# Tuning an antibody Fv against a GDP/GTP pyrophosphokinase

The starting design is an antibody Fv that reaches its target, a GDP/GTP pyrophosphokinase sequence from Enterobacterales, with both heavy (HC) and light (LC) chain loops.

Target: MADSGEMLDEVRSQVFDDRVYVFTPKGDVVDLPAGSTPLDFAYHIHSDVGHRCIGAKIGGRIVPFTYQLQMGDQIEIITQKQPKP

Starting design: VH: QVHLVQSGSELKKPGASVKVSCKASGYTSRFRGAKWVRQAPGQGLEWMGWIIHYLDESAYAQGFTGRFVFSLDTSVDTAFLEISSLKTEDTGIYYCATEVTRRRRRRRGSDEFNIVWGRGTLVTVSS VL: QSVLTQPPSASGTPGQSVNISCSGSSSNIGRLFVYWYQQLPGTAPKLLIYRNNNRPSGVPDRFSGSKSDTSASLAISGLRSEDEADYYCATSDSYLLVDLFGGGTKLTVL

Co-folded model of the target and the binder:
Amino acid sequence: MADSGEMLDEVRSQVFDDRVYVFTPKGDVVDLPAGSTPLDFAYHIHSDVGHRCIGAKIGGRIVPFTYQLQMGDQIEIITQKQPKP
Amino acid sequence: QVHLVQSGSELKKPGASVKVSCKASGYTSRFRGAKWVRQAPGQGLEWMGWIIHYLDESAYAQGFTGRFVFSLDTSVDTAFLEISSLKTEDTGIYYCATEVTRRRRRRRGSDEFNIVWGRGTLVTVSS
Amino acid sequence: QSVLTQPPSASGTPGQSVNISCSGSSSNIGRLFVYWYQQLPGTAPKLLIYRNNNRPSGVPDRFSGSKSDTSASLAISGLRSEDEADYYCATSDSYLLVDLFGGGTKLTVL
């Protein structure tokens, strides 16, 4: 039989592995599936943010789109501007 | 469940202004913003543009870049559309819509997504 | 200026299937997600299909969406009289960075 400590650690690990909690630049909390990327974050915020996404910064540093978000990251999405007339 | 409650019908004369409100209720997170859609009598749907809290910005479709102003007050979860210098061709129903994402409780995976619409605000501009 | 083209009308009999097409371009349907809305007479639009082929909760599985190249299709199987409505496709356009609606299709159930 697994002892209660091992069972609790497995439950904690599974819960942690399922979600990642990150922040917008304004400090709003965003709850995403584990393994989410900056583009996943952009679409979660709003579909138009996703459509316009051309890059991302975490902690002021540009990250590649293959970066997997980490708990507590603060993500800033870099977006295309709407074309002017 | 999220509901968008829009302000009541408006009857205006050309040259006047109108401000339509769109209040979200039942939101479990900060109101993200709104998209606005116009439907002239007997016509299809027409995107006017959007205001998005995350971006701190509004964008307006071609034809809506002058007299139309979107604003957002997140302290009361309300989006606003203001139309100045009203013209008779501004007559129509004005809808607000917002994206809603809900975490699945019993399944860990994809979140649920919907777009919720207000019931519309009829603005009639008549001499 | 981008356009999403839908047939202005469609019809079917109860129990049958109908497809409503939406033709666009490589800058919109070819690259970006397609959405479908239902507008019943005298009511606000309602989301039927999001991100090409997903249904929000409460939309029956007889509604389905698909996309190939620069075209999208809404399929309605087991047609019912309450399906009589206007149907709109929608997407963004990556070149113009604007949202687009199709012109709408009025579905009549005979």

Numbering is sequential along each chain, and residues without HC or LC belong to the target. CDR-H2 sets HC Y54 among mostly hydrophobic side chains, CDR-H3 reaches S47 and the charged D18, R19 and D31, and the light chain rests on Y43, H51 and Q80. All structures and binding outcomes here are computed, not measured.

## 1. HC E99L, HC R103N, HC R108K

In CDR-H3, HC E99 hydrogen-bonds to S47, while HC R103 and HC R108 form salt bridges with D31 and D18. With these mutations, binding is predicted to weaken sharply. No reliable pose emerges, though leucine certainly cannot make the glutamate's hydrogen bonds.

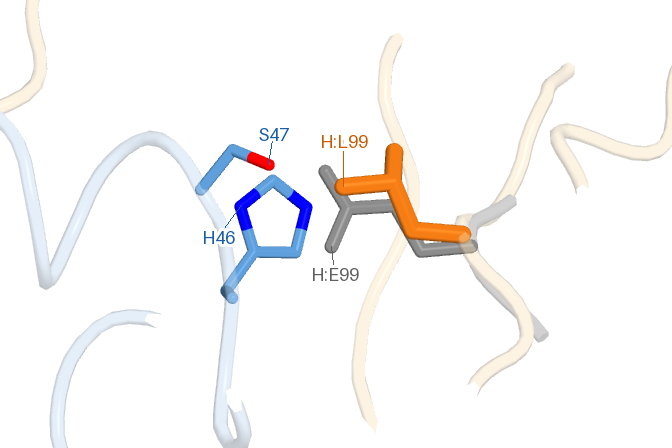
HC E99L overlaid on the earlier pose near H46 and S47, with the old side chain gray, the new one orange and target residues blue. Only one of the repeated predictions is pictured each time, with dashes for its possible hydrogen bonds; the description keeps to bonds found in a majority of the models.

## 2. HC R108P, LC L32I, LC D99N

HC R108 pairs with D18, LC L32 packs on H51, and LC D99 sits near the like-charged D48. Introducing these mutations increases predicted affinity, making this the current lead.

The proline and isoleucine keep those partners, without the salt bridge, and LC N99 hydrogen-bonds to D48. Replacing repulsion with a hydrogen bond plausibly helps, though it isn't tested alone.

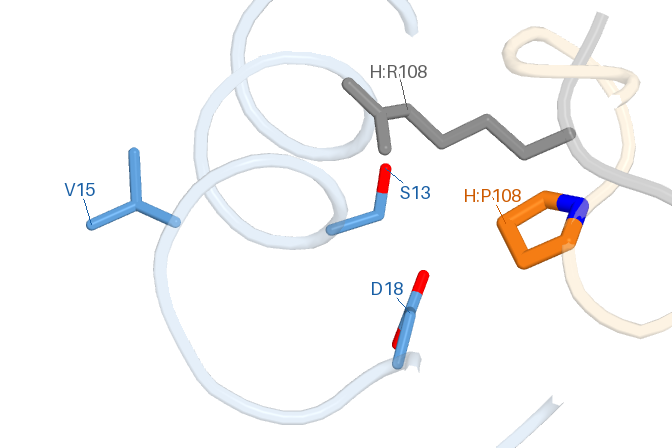
HC R108P with S13, V15 and D18.

## 3. HC E99Q, HC T101W, LC R51Y

HC E99 holds S47, HC T101 lies against H44, and LC R51 grazes Y43 and S47. Against the current lead, this variant likely loses on binding.

The glutamine and tryptophan find backbone hydrogen bonds and the tyrosine packs on Y43, but S47's side chain loses its bonds to HC E99 and LC Y35. Those may matter more.

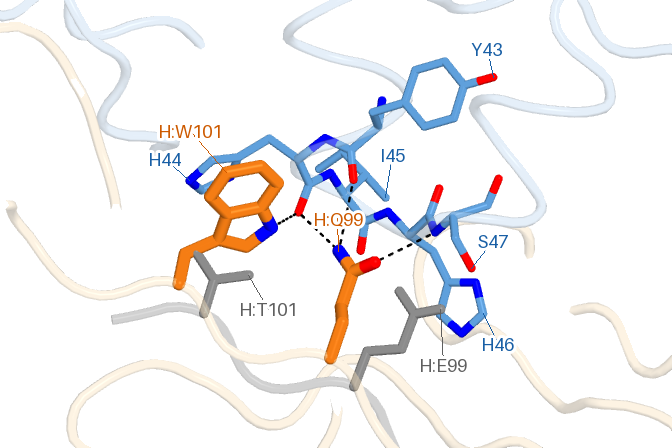
HC E99Q and HC T101W along the Y43 to S47 stretch.

## 4. HC R105G, HC D111N, LC F33Y

HC R105 brushes S13, HC D111 pairs with R19, and LC F33 packs on Y43. This variant should bind about as tightly as the current lead, which stays.

The glycine makes no steady contact, the tyrosine keeps Y43, and the R19 salt bridge goes, suggesting it is dispensable here.

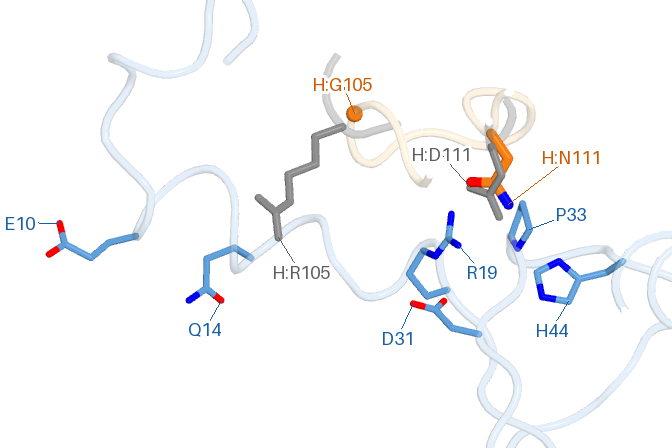
HC D111N and HC R105G with E10, Q14, R19 and H44.

## 5. HC Y54L, HC T101R

HC Y54 packs among T24, P25, F41, I45, V49 and I77 and hydrogen-bonds to the backbone of I75 and I77. HC T101 touches H44. The computed call is unfavorable.

Leucine reaches only T24 and I45 and cannot hydrogen-bond. The arginine adds backbone bonds to Y43 and H44, so an underfilled pocket is the likelier culprit.

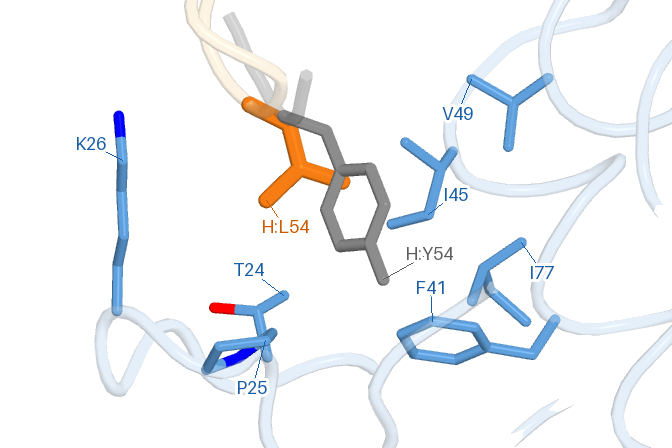
HC Y54L among T24, P25, F41, I45, V49 and I77.

## 6. HC R32K, HC T101V, LC S92A

HC R32 bonds to the H44 backbone, HC T101 packs on H44, and LC S92 hydrogen-bonds to H51. Under these mutations, predicted affinity goes up, and all three carry forward.

The lysine keeps its bond and adds I45 packing, while valine and alanine still touch H44 and H51. Small nonpolar groups may suit these histidine rings.

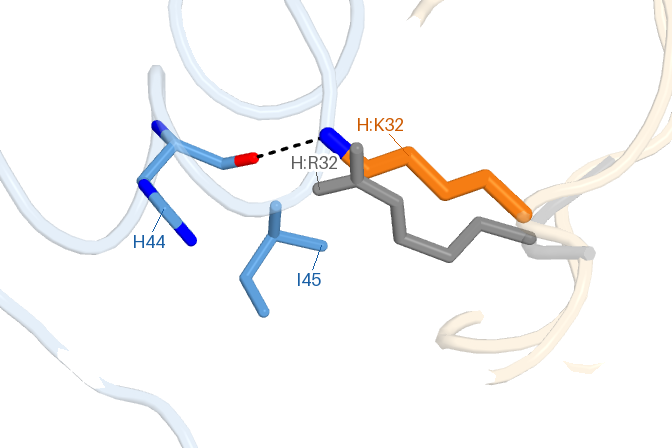
HC R32K beside H44 and I45.

## 7. HC R30Q, HC D56Q, HC A59I

HC R30 and HC D56 form salt bridges with D28 and K26, and HC A59 skims R52 and Q82. If these mutations go in, binding is expected to weaken.

Both glutamines lose contact, as does the HC H53 backbone with K26. The isoleucine's firmer packing on R52 and Q82 apparently cannot replace two charge pairs.

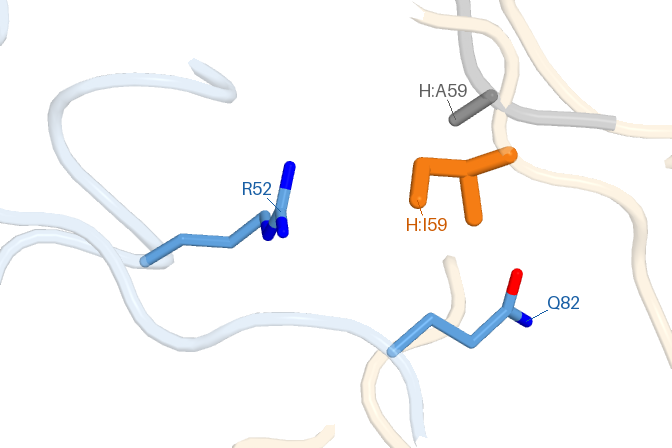
HC A59I beside R52 and Q82.

## 8. HC Y54Q, LC F33I, LC N99E

HC Y54 fills its pocket, LC F33 contacts Y43, and LC N99 bonds to D48. Introducing this set greatly decreases predicted affinity.

There is no trustworthy pose to inspect. Losing two aromatic rings and returning an acid to D48's neighborhood could each contribute.

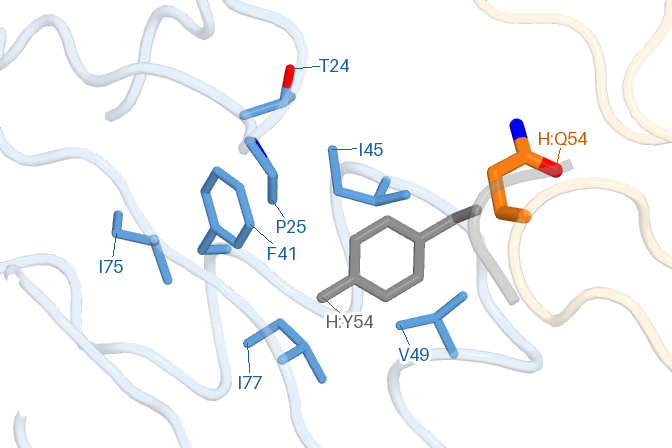
HC Y54Q with T24, P25, F41, I45, V49 and I77.

## 9. HC R103Y, LC L97I

HC R103 pairs with D17 and D31 and lies against R19. LC L97 packs on Q80 and Q82, with backbone bonds to R52 and Q82. This variant likely loses to the current lead.

The pose shifts, the tyrosine keeps only R19, and the isoleucine loses contact. HC W50 also leaves D48 and R52, so either mutation may disturb the wider fit.

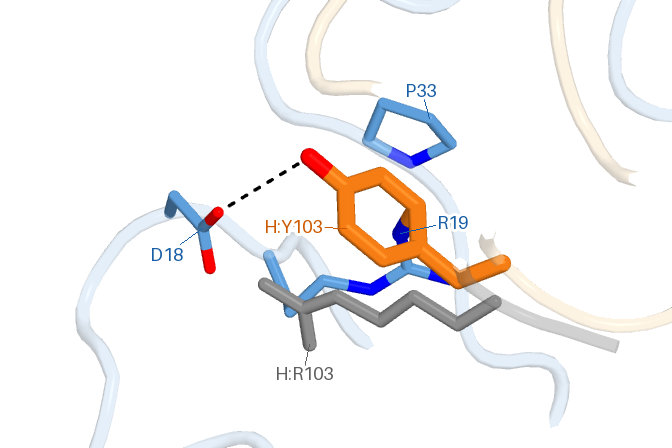
HC R103Y near D18, R19 and P33, with the old binder overlaid on the new pose.

## 10. HC R30K, HC K32L, LC R51L

HC R30 pairs with D28, while HC K32 and LC R51 bond to the backbone of H44 and Y43, respectively. This variant should bind far less tightly than the current lead.

HC K30 preserves the salt bridge, but neither leucine holds contact, and LC Y35 lets go of S47. This stretch probably needs polar partners.

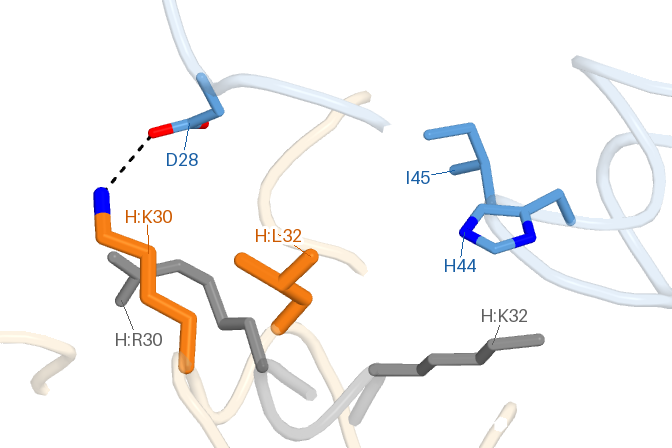
HC R30K and HC K32L with D28, H44 and I45.

## 11. HC G33A, HC R107N

Neither HC G33 in CDR-H1 nor HC R107 in CDR-H3 steadily touches the target. The computed call is favorable, and this becomes the current lead.

The alanine just reaches H46 and the asparagine touches nothing. Elsewhere, the HC S110 backbone bonds to R19 and HC D111 packs on P33, while HC K32 loses its H44 bond. The new side chains' contacts explain little, so the benefit may come from loop shape.

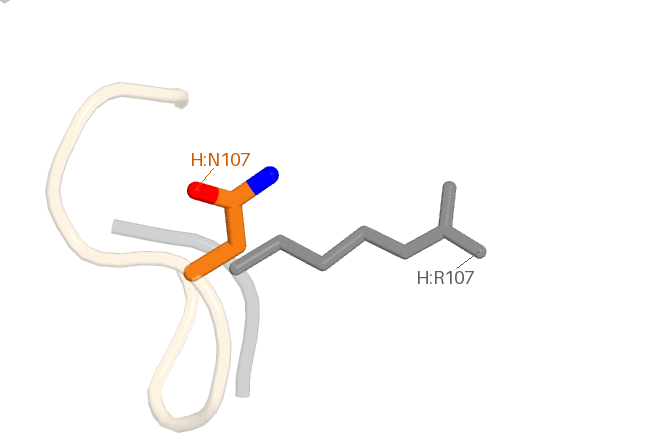
HC R107N, with no target residue close enough to draw.

## 12. HC R103K, LC N99D

HC R103 pairs with D31 and hydrogen-bonds to Y21, while LC N99 bonds to D48. Under these mutations, predicted affinity goes down.

The lysine packs on R19 and D31 but makes neither polar contact, so positive charge alone seems insufficient. The aspartate also restores the repulsion with D48, and the two effects can't be separated.

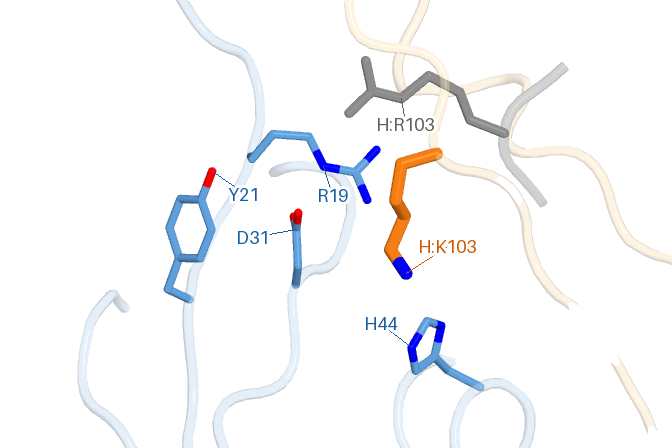
HC R103K with R19, Y21 and D31.

## 13. HC H53E, HC G109S

HC H53 bonds to K26 through its backbone, and HC G109 grazes D18, R19 and P33. With both mutations, predicted binding stays about the same, and neither is kept.

The glutamate sits near the like-charged D28, but the backbone bond survives and the serine still only grazes, which may explain the tolerance.

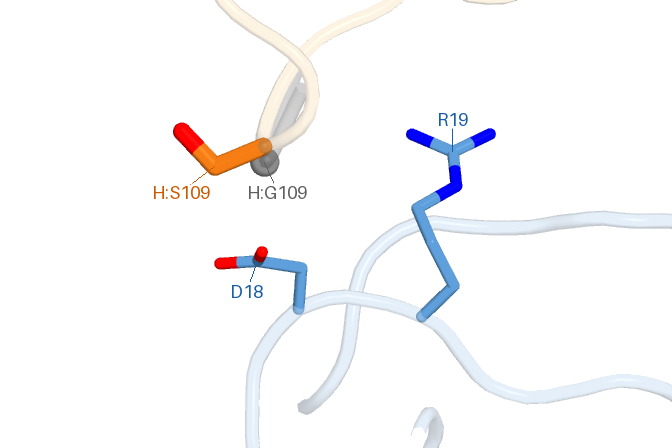
HC G109S beside D18 and R19.

## 14. HC D111E, LC S94D

HC D111 pairs with R19 and packs on P33, while LC S94 brushes Q80. Introducing these mutations decreases predicted affinity.

The glutamate keeps the salt bridge, but P33 packing and the HC S110 bond to R19 disappear. LC D94 merely skims K84. The longer acid may unsettle CDR-H3.

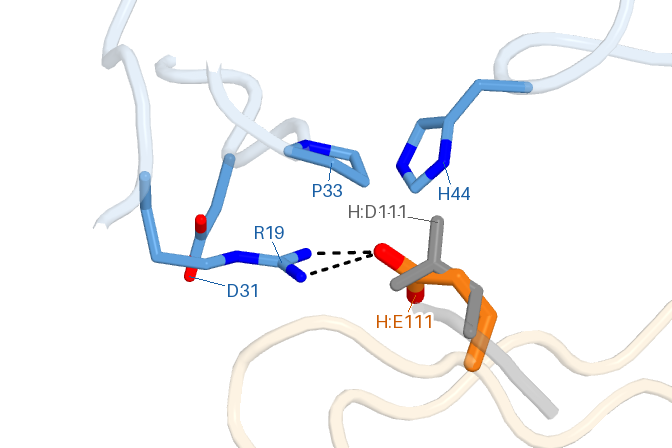
HC D111E with R19, D31, P33 and H44.

## 15. HC A33G, HC H53E, HC D111N

HC A33 just touches H46, HC H53 bonds to K26, and HC D111 holds R19 and P33. Against the current lead, this variant likely loses.

The glutamate gains a K26 salt bridge and the asparagine hydrogen-bonds to R19, but the glycine loses contact, HC Y54 stops packing on I77, and HC S110 releases R19. The other two mutations appeared in ties, which casts suspicion on HC A33G without isolating it.

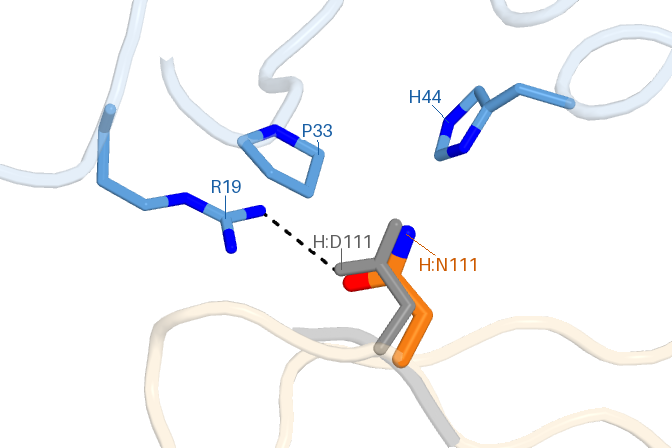
HC D111N with R19, P33 and H44.

## 16. HC R105P, HC R106D, HC G109S

Neither arginine holds the target, and HC G109 grazes D18, R19 and P33. This variant should bind about as tightly as the current lead, which stays.

The serine packs on D18, while the proline and aspartate remain out of contact, probably why even a charge reversal is tolerated.

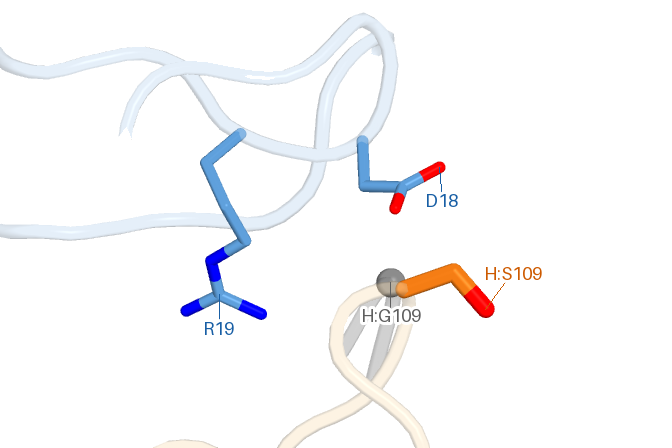
HC G109S next to D18 and R19.

## 17. HC K32R, HC E99H

HC K32 now pairs with D28, and HC E99 packs on H46 and bonds to S47. The computed call is strongly unfavorable.

No dependable pose results. Earlier leads accommodated HC R32, so losing the glutamate is the likelier cause.

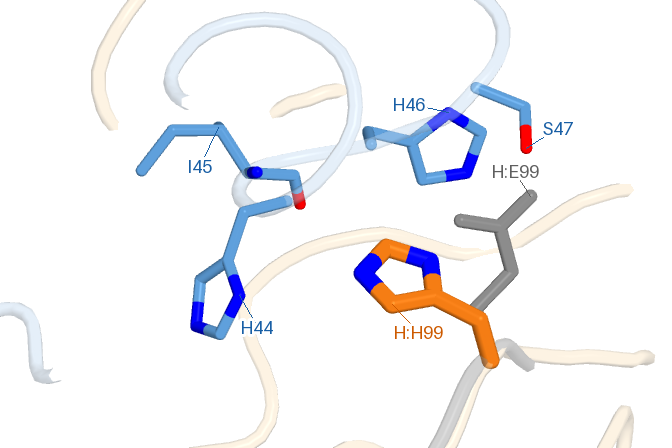
HC E99H overlaid on the earlier pose near H44, I45, H46 and S47.

## 18. HC A33V, HC P108D, LC Y35V

HC A33 brushes H46, the HC P108 backbone bonds to R19, and LC Y35 hydrogen-bonds to S47. Under these mutations, predicted affinity drops steeply.

HC V33 packs on H46, but the other two positions lose contact, and HC S110 releases R19. Losing the tyrosine's hydroxyl and the proline's rigidity could both hurt.

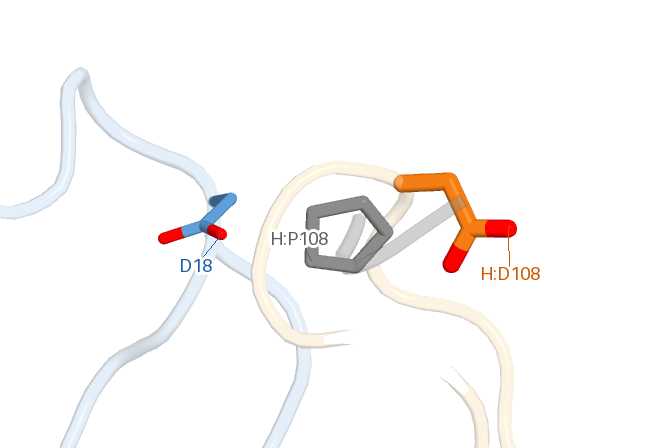
HC P108D near D18.

## What this target wants

The best design is variant 11, predicted to bind far better than the start, with moderate confidence in its interface. It carries HC R32K, G33A, T101V, R107N and R108P, plus LC L32I, S92A and D99N.

Final design: VH: QVHLVQSGSELKKPGASVKVSCKASGYTSRFKAAKWVRQAPGQGLEWMGWIIHYLDESAYAQGFTGRFVFSLDTSVDTAFLEISSLKTEDTGIYYCATEVVRRRRRNPGSDEFNIVWGRGTLVTVSS VL: QSVLTQPPSASGTPGQSVNISCSGSSSNIGRIFVYWYQQLPGTAPKLLIYRNNNRPSGVPDRFSGSKSDTSASLAISGLRSEDEADYYCATADSYLLVNLFGGGTKLTVL

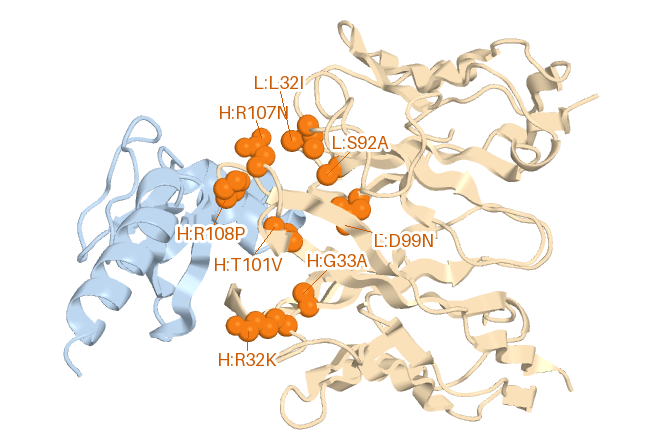
The final complex, with the target pale blue, the binder pale orange and mutated side chains as orange spheres.

Every variant combines mutations, so preferences at single positions are inferences. The predictions favor a large aromatic with a hydroxyl at HC Y54, filling the pocket around F41, I45, V49 and I77. They favor hydrogen bonds to S47 from HC E99 and LC Y35, and a neutral amide, LC N99, beside D48.

Around that core, they favor matched charges: HC R30 and HC K32 at D28, HC D56 at K26, and HC R103 at D31. Small nonpolar side chains suit HC A33, HC V101 and LC A92 against the histidines, while HC P108 and HC S110 offer backbone bonds to R19. HC positions 105, 106 and 109 look permissive.

The predictions argue against shrinking HC Y54, replacing HC E99 or HC R103, putting an acid at LC position 99, or trading polar contacts along Y43 to S47 for purely aliphatic side chains.